# Substitutions in a nanobody designed against a bacterial putative pre-16S rRNA nuclease

The starting design is a 118-residue nanobody (VHH) that lies across helices and an exposed strand of its target, a bacterial putative pre-16S rRNA nuclease. All structures and binding effects described here are model predictions, and experiments might show something different.

Target sequence: MDRLMGLDVGDRTIGVAVSDLLMITAQGVTTIKRTNIKNDINELKKIIDEYKVTKIVAGLPKMLNGSVGIQGEKVLSFLEKLKKHVDLPIELEDERFTTSISERMLIDADVKRKKRKEVIDKLAAVHILSGYMQRIK

Starting nanobody: EVQLQESGGGLVQAGGSLRLSCAASGSTFSIIISGWYRQAPGKQREVVAVIIGTNGIFYVDSVKGRFTISRDNAKNTVYLQMNSLKPEDTAVYYCNVVLDDPDGTIEWGKGTLVTVSS

Co-folded model of the target and the binder:
């Protein structure tokens, strides 16, 4: 019985999604407001425990040429530290195009700016996890 | 050009159920994202539910456990099953889609009114 957790690690927030137990669907769970690395990881551990997560899928922003830029390096640094505190596999998923589409959709819908950010972070995590699940099938 | 046709709105008593449908026609591009939004009188439009492909799902907290978004790719139709309806769910409901064309075209439905009486 496997449950995946999708992560969109940003500078100020972490979007979180989880799969169902059959790994057919991905659903947004929450957005963590980042404070410091230890607190951020503790918040993730609470979610891991609550949902019985067995694998983490994190988005890796890459530049258009496929290389890892400054933002991607920040994500990799966070994940390296996360590995020291959780005993779970962490897989990477290329997210070059998924987050911007969700943002455009919400702006086009004229959703309030504050509400947009909360939704965008969760949708980005859903995009990452859904893409991973479709790719491994 | 994609055209969206919404159906399933109407008047229902609190605790009741409605199923909204949004059928897409007129394009060879695939739909990659579909969403339901609502606008209550005097309020800004808010997101209700989003489906990415067929398996990535988001709900706003106020509808979790009551509403279910789903999609039938063969029919190019997205659904919103609304259970345990509350007067606060009263709004015009809109669907939209994002197409898998080079520009990521976004198309909107015209809306369907849902009224939940107490």
């Amino acid at each position: 019985m496997d449950r995946l957790m999708g992560l969109d690690v940003g500078d100020r927030t972490i979007g979180v999604a989880v799969s169902d137990l059959l790994m057919i669907t991905a659903q947004g769970v929450t957005t963590i407001k980042r404070t410091n690395i230890k607190n951020d990881i503790n918040e993730l551990k609470k979610i891991i425990d609550e949902y019985k997560v067995t694998k983490i899928v994190a988005g890796l922003p890459k530049m258009l040429n496929g290389s890892v830029g400054i933002q991607g390096e920040k994500v990799l640094s966070f994940l390296e530290k996360l590995k020291k505190h959780v005993d779970l596999p962490i897989e990477l998923e290329d997210e070059r195009f998924t987050t911007s589409i969700s943002e455009r959709m919400l702006i086009d819908a004229d959703v309030k700016r504050k509400k947009r950010k909360e939704v965008i972070d969760k949708l980005a995590a859903v995009h990452i996890l859904s893409g991973y699940m479709q790719r491994i099938k | 050009e994609v055209q969206l046709q919404e159906s399933g709105g109407g008047l229902v008593q609190a605790g009741g159920s409605l199923r909204l449908s949004c059928a897409a026609s007129g394009s060879t591009f695939s739909i990659i994202i579909s969403g339901w939004y609502r606008q209550a009188p005097g309020k800004q439009r808010e997101v209700v539910a989003v489906i990415i492909g067929t398996n990535g799902i988001f709900y706003v907290d106020s509808v979790k456990g009551r509403f279910t978004i789903s999609r039938d790719n063969a029919k190019n139709t997205v659904y919103l099953q609304m259970n345990s309806l509350k007067p606060e769910d009263t709004a015009v409901y809109y669907c939209n889609v994002v197409l898998d064309d080079p520009d990521g075209t976004i198309e909107w439905g015209k809306g369907t009114l849902v009224t939940v009486s107490s």

Residues are numbered sequentially along each chain, not by an antibody scheme. In CDR2, binder N55 and I57 form backbone hydrogen bonds with the target strand at A26 and G28, while binder V50, I52 and F58 rest on a helical surface that includes target M105, V119, L123 and V126. CDR3 meets target R104, M105 and D108. CDR1 reaches target I101 and M105, and the framework extends the interface to target A109 and K112.

Each mutant is built on the running best and compared with it. All substitutions are in the binder.

## I106F

In CDR3, I106 lies against target D108. Replacing it with phenylalanine is predicted to be deleterious, and the starting design remains the running best. The mutant has no reliable pose, so its contacts cannot be assessed. A rigid aromatic ring may be hard to accommodate beside this charged stretch of helix.

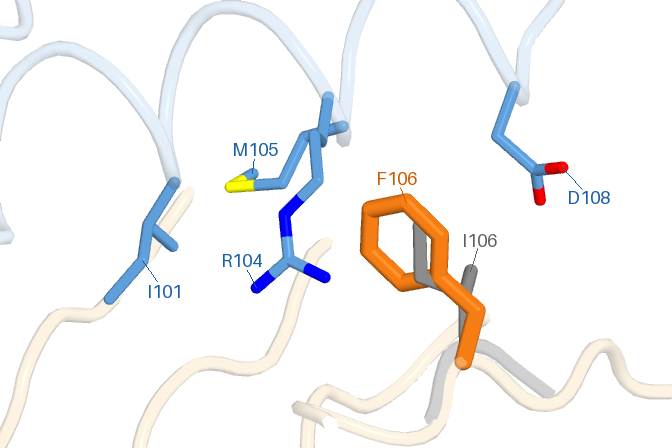
I106F near target I101, R104, M105 and D108, with the old side chain in gray, the new one in orange and target residues in blue. In every panel, a dashed line is a polar contact in that particular model; the discussion ignores those that don't recur across predictions.

## I57L and D103Q

CDR2 residue I57 pairs with the target strand and contacts target T25, while the backbone of CDR3 residue D103 hydrogen-bonds to target R104. The double mutant ranks higher and becomes the running best.

L57 preserves the strand pairing and adds contact with target Q27, whereas Q103 only grazes target R104. Leucine branches farther from the backbone and may fit the strand's surface better, although the two substitutions cannot be credited separately.

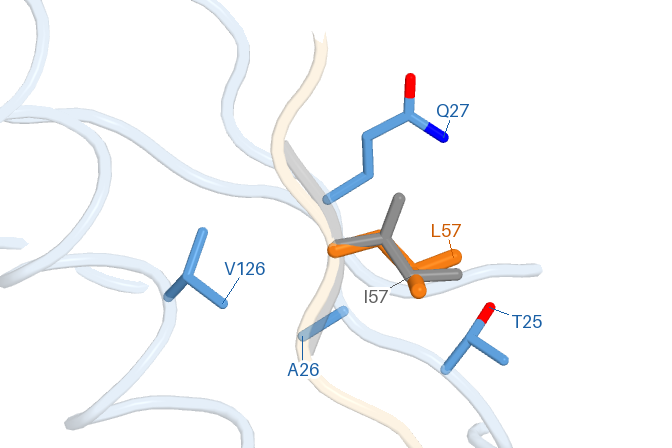
I57L with target T25, A26, Q27 and V126.

## F58L, D101N and G104S

F58 in CDR2 rests on target V119, K122 and L123. In CDR3, D101 has no persistent contact, and the backbone of G104 bonds to target R104. Together the substitutions are predicted to be beneficial, and all three are carried forward.

L58 retains target K122 and L123, S104 keeps the backbone bond, and N101 stays off the target. Binder Q44 gains a hydrogen bond to target K112, and binder V47 and I52 reach target V111 and L123, respectively, while binder K64 loses a bond to target G28. A smaller residue at 58 may let the surfaces settle together, but removing a charge or stiffening CDR3 could also contribute.

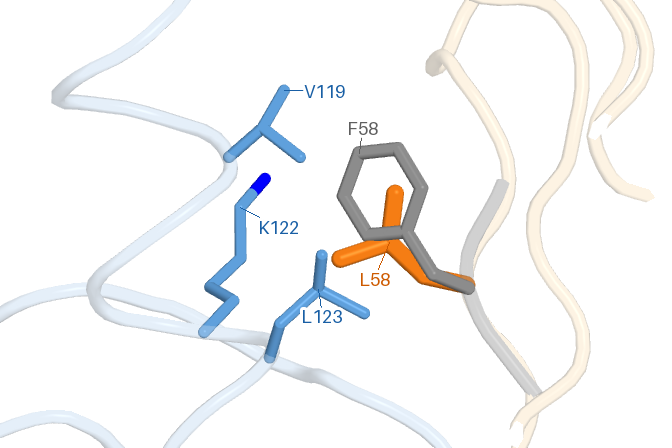
F58L with target V119, K122 and L123.

## G56D

G56, between the two strand-pairing residues of CDR2, lightly touches target A26, V126 and S130. With aspartate here the design ranks far lower, and the substitution is discarded. No dependable pose emerges. Glycine probably suits a cramped position where aspartate would bury a charge or strain the turn.

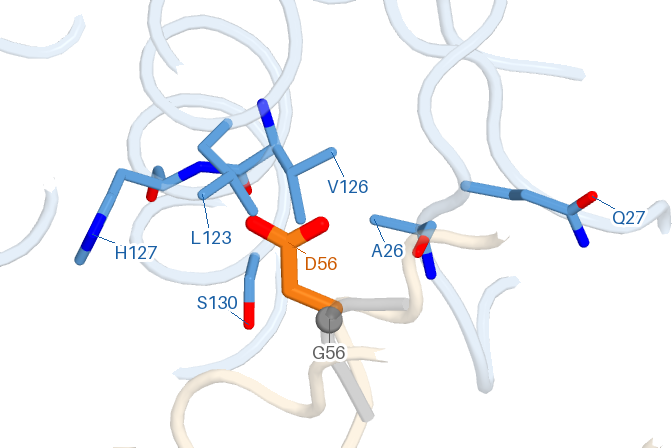
G56D laid onto the earlier design's pose, near target A26, L123, V126 and S130.

## Y59N

Y59 in CDR2 lies against target Q27. Asparagine is predicted to be neutral, leaving the running best unchanged.

N59 makes only a glancing contact with Q27. Binder D61 gains a salt bridge to target K122 and binder K64 a bond to the backbone of target V29, while contacts with target V111, K112 and V126 are lost. These changes may cancel, or the ring may contribute little.

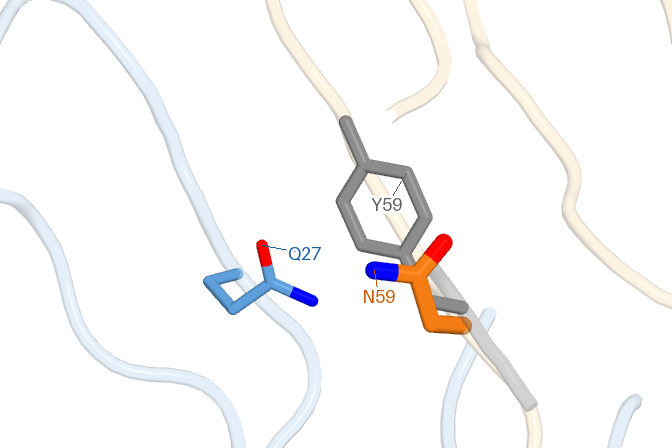
Y59N beside target Q27.

## S104Y

Binder S104 in CDR3 bonds to target R104 through its backbone. The tyrosine mutant ranks about level with the running best and is not retained.

Y104 keeps that bond and reaches target F97 and I101, but binder V98 loses contact with target I101, and binder Q44 its bond to target K112. The added aromatic packing apparently brings no net gain.

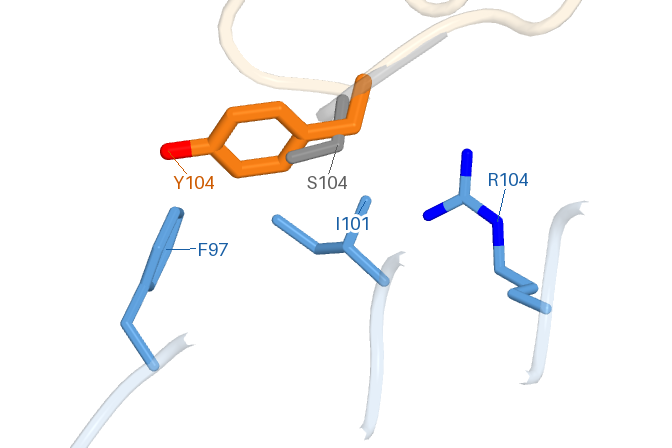
S104Y with target F97, I101 and R104.

## T105A

Binder T105 in CDR3 just brushes target R104. Shortening it to alanine is predicted to be neutral, so threonine stays. A105 has no lasting target contact, and the bond from binder Q44 to target K112 again disappears. Neither interaction seems to matter much.

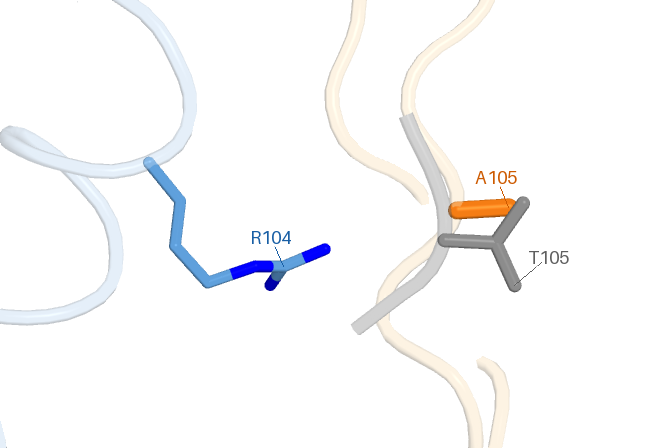
T105A near target R104.

## N96L

At the base of CDR3, N96 contacts target M105. Leucine is predicted to be strongly deleterious and is not kept.

L96 still meets M105, while contacts with target V111, K112 and V126 are lost. The neutral Y59N mutant loses these too, so the contacts do not explain the drop. Although leucine looks a natural partner for methionine, the asparagine amide may be needed to support the nanobody's own loop.

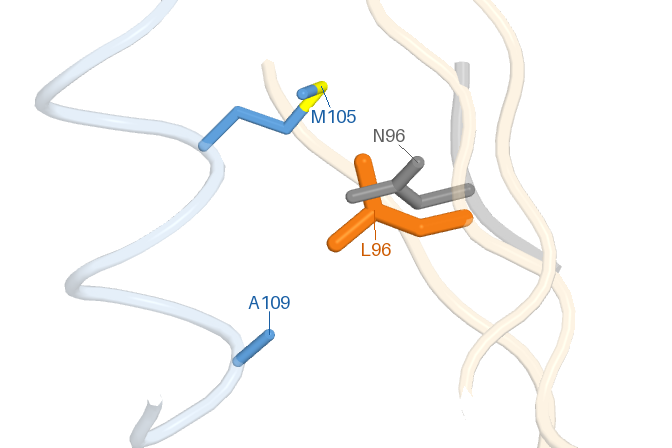
N96L with target M105 and A109.

## L57M, N96A and I106P

Binder L57 pairs with the strand beside target T25, binder N96 meets target M105, and binder I106 lies on target R104 and D108. This combination ranks far lower, and the running best stands.

M57 maintains the pairing and P106 adds contact with target M105, but A96 scarcely reaches that methionine and binder V50 loses it. Removal of the N96 amide is a plausible cause, consistent with N96L, although proline could also distort CDR3.

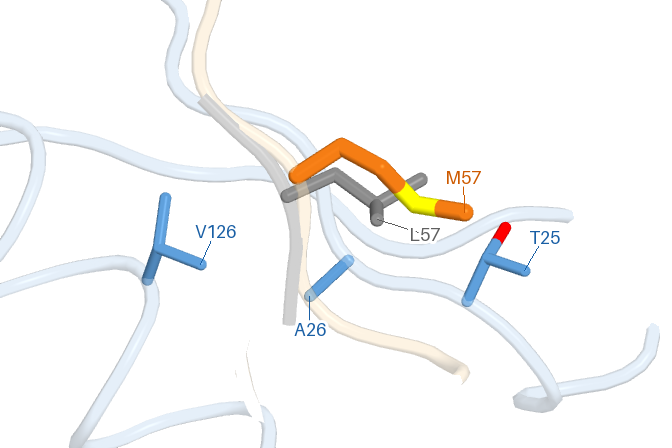
L57M with target T25, A26 and V126.

## I52L and L58M

In CDR2, I52 contacts target L123, V126 and H127, and L58 contacts target K122 and L123. The pair is predicted to be neutral and is not adopted.

L52 now meets target F97 and H127, and M58 meets target V119 and K122. Both leave target L123, while binder K64 regains its bond to target G28. One arrangement of hydrophobic contacts seems to be traded for a comparable one.

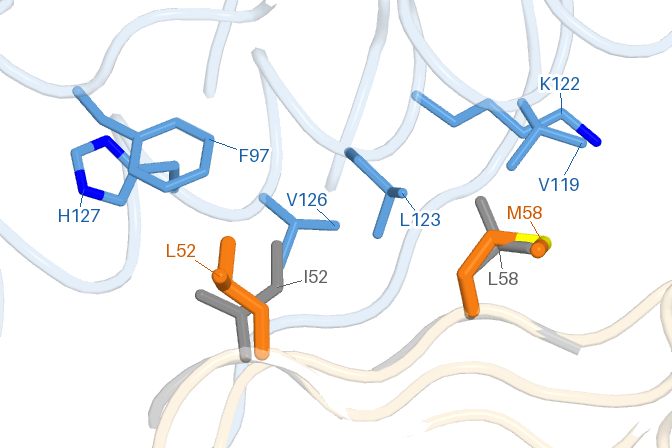
I52L and L58M with target F97, V119, K122, L123, V126 and H127.

## I52L

Here I52, which rests on target L123, V126 and H127, is replaced alone. The mutant ranks higher and takes over as the running best.

L52 contacts only target H127 in this model, and binder Q44 and N96 lose their contacts with target K112 and M105, respectively. The contacts therefore do not account for the gain, which may reflect an easier fit of leucine within CDR2. The comparison suggests that L58M offsets this benefit in the preceding mutant.

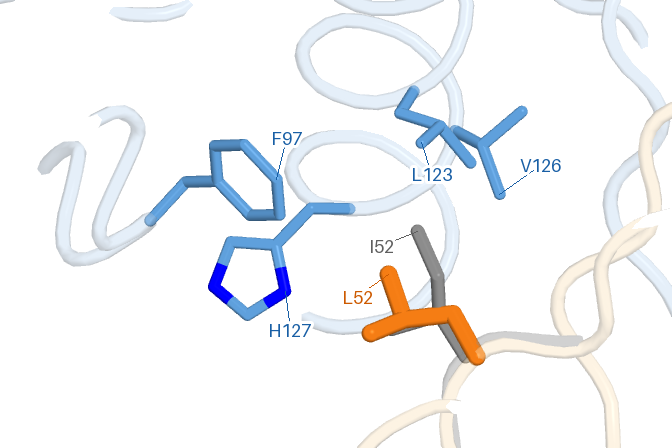
I52L with target F97, L123, V126 and H127.

## L58T

In the running best, L58 sits on target V119, K122 and L123. Threonine ranks far lower, so leucine is retained.

T58 keeps K122 and L123 but misses V119. Binder N55 also loses its bond to target S130, and binder L57 its contact with target T25. A short, polar side chain probably fills this hydrophobic site poorly and loosens the neighboring loop.

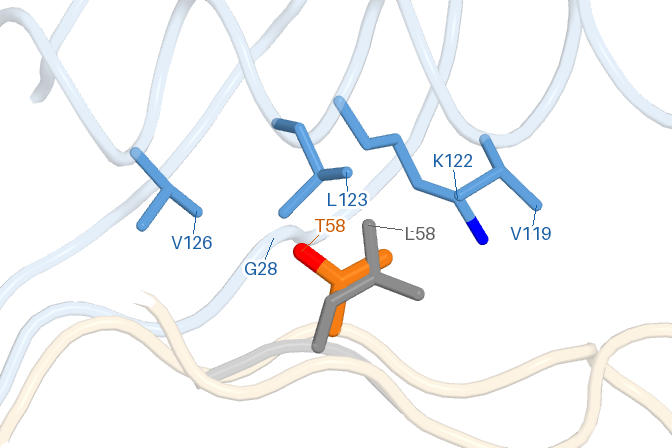
L58T with target V119, K122, L123 and V126.

## Y59A, S104T and I106P

Binder Y59 contacts target Q27, binder S104 bonds to target R104, and binder I106 lies on target R104 and D108. Changing all three is predicted to be strongly deleterious, and none is carried forward.

The mutant cannot be placed with confidence. Since positions 59 and 104 tolerate other substitutions, suspicion falls on I106P, which is shared with an earlier low-ranking mutant but is never tested alone.

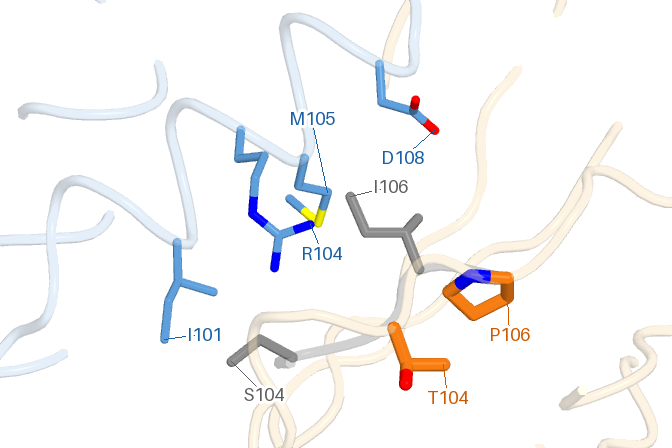
I106P and S104T laid onto the earlier design's pose, near target I101, R104, M105 and D108.

## G53S

G53 in CDR2 makes no sustained contact with the target. Serine is predicted to be beneficial, giving a new running best.

S53 also stays clear of the target, but neighboring binder T54 now hydrogen-bonds to target S130 and packs against target S130 and Q134. Binder N55 gives up its bonds to target I24 and S130. The effect is probably indirect, with serine favoring a loop shape that turns T54 toward the helix.

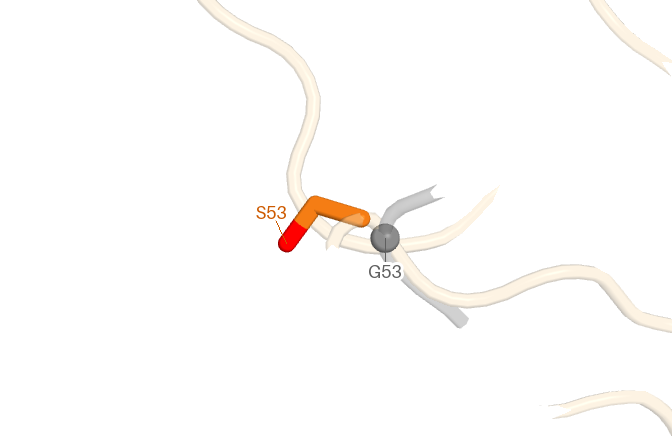
G53S, with no target residue close enough to be drawn.

## L57I and L58R

L57 pairs with the strand and contacts target T25 and Q27, while L58 rests on target V119, K122 and L123. The double mutant ranks far lower and is set aside.

No credible pose is obtained. Isoleucine at 57 supports pairing in the starting design, so arginine is the likelier cause: it would bring a positive charge onto a hydrophobic patch beside target K122.

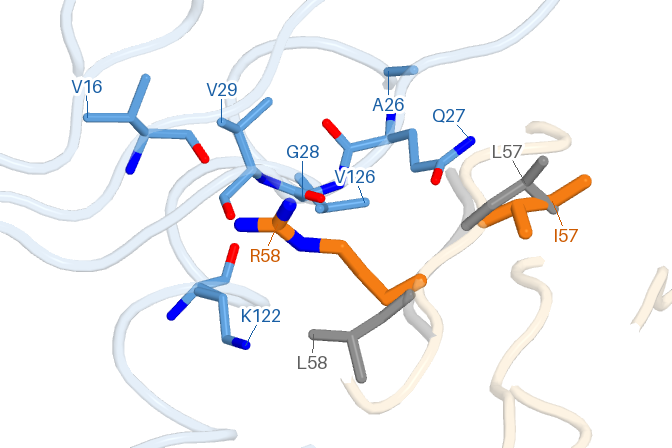
L58R and L57I laid onto the earlier design's pose, near target A26, Q27, G28, K122 and V126.

## The final design

The best design overall carries I52L, G53S, I57L, F58L, D101N, D103Q and G104S. It ranks far higher than the starting design, and its interface is predicted with confidence.

Final nanobody: EVQLQESGGGLVQAGGSLRLSCAASGSTFSIIISGWYRQAPGKQREVVAVILSTNGLLYVDSVKGRFTISRDNAKNTVYLQMNSLKPEDTAVYYCNVVLDNPQSTIEWGKGTLVTVSS

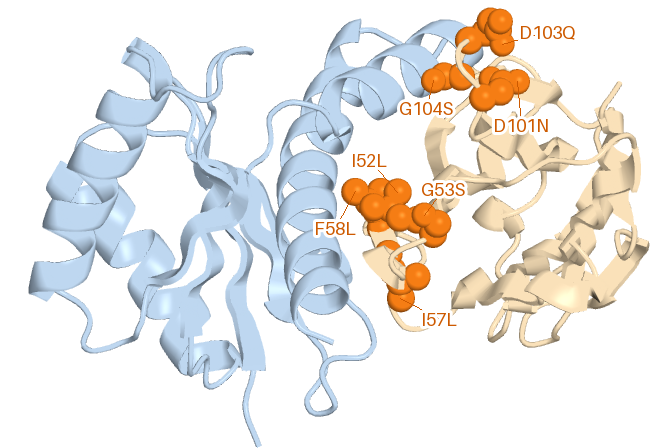
The final complex, with the target in pale blue, the binder in pale orange and side chains that differ from the start as orange spheres.

## What this target wants from a binder

The predictions favor a CDR2 that pairs with target A26 and G28 through the backbones of binder residues 55 and 57, with glycine rather than aspartate between them. Leucine suits binder positions 52, 57 and 58, facing target V126/H127, T25/Q27 and V119/K122/L123, respectively, although only the gain at 52 is isolated. Position 58 appears to need a hydrophobic side chain, with threonine and probably arginine best avoided. Serine is preferred to glycine at binder position 53, apparently helping T54 reach target S130 and Q134.

On the other helix, target M105 is covered by binder I33 and V98, and target D108 and A109 by binder W108 and Y37, none of them varied here. The models favor keeping asparagine at binder position 96 and isoleucine at 106, where phenylalanine and both proline-containing mutants rank lower. Binder positions 59, 104 and 105 are more permissive, and extra aromatic contact at 104 brings no predicted gain in binding.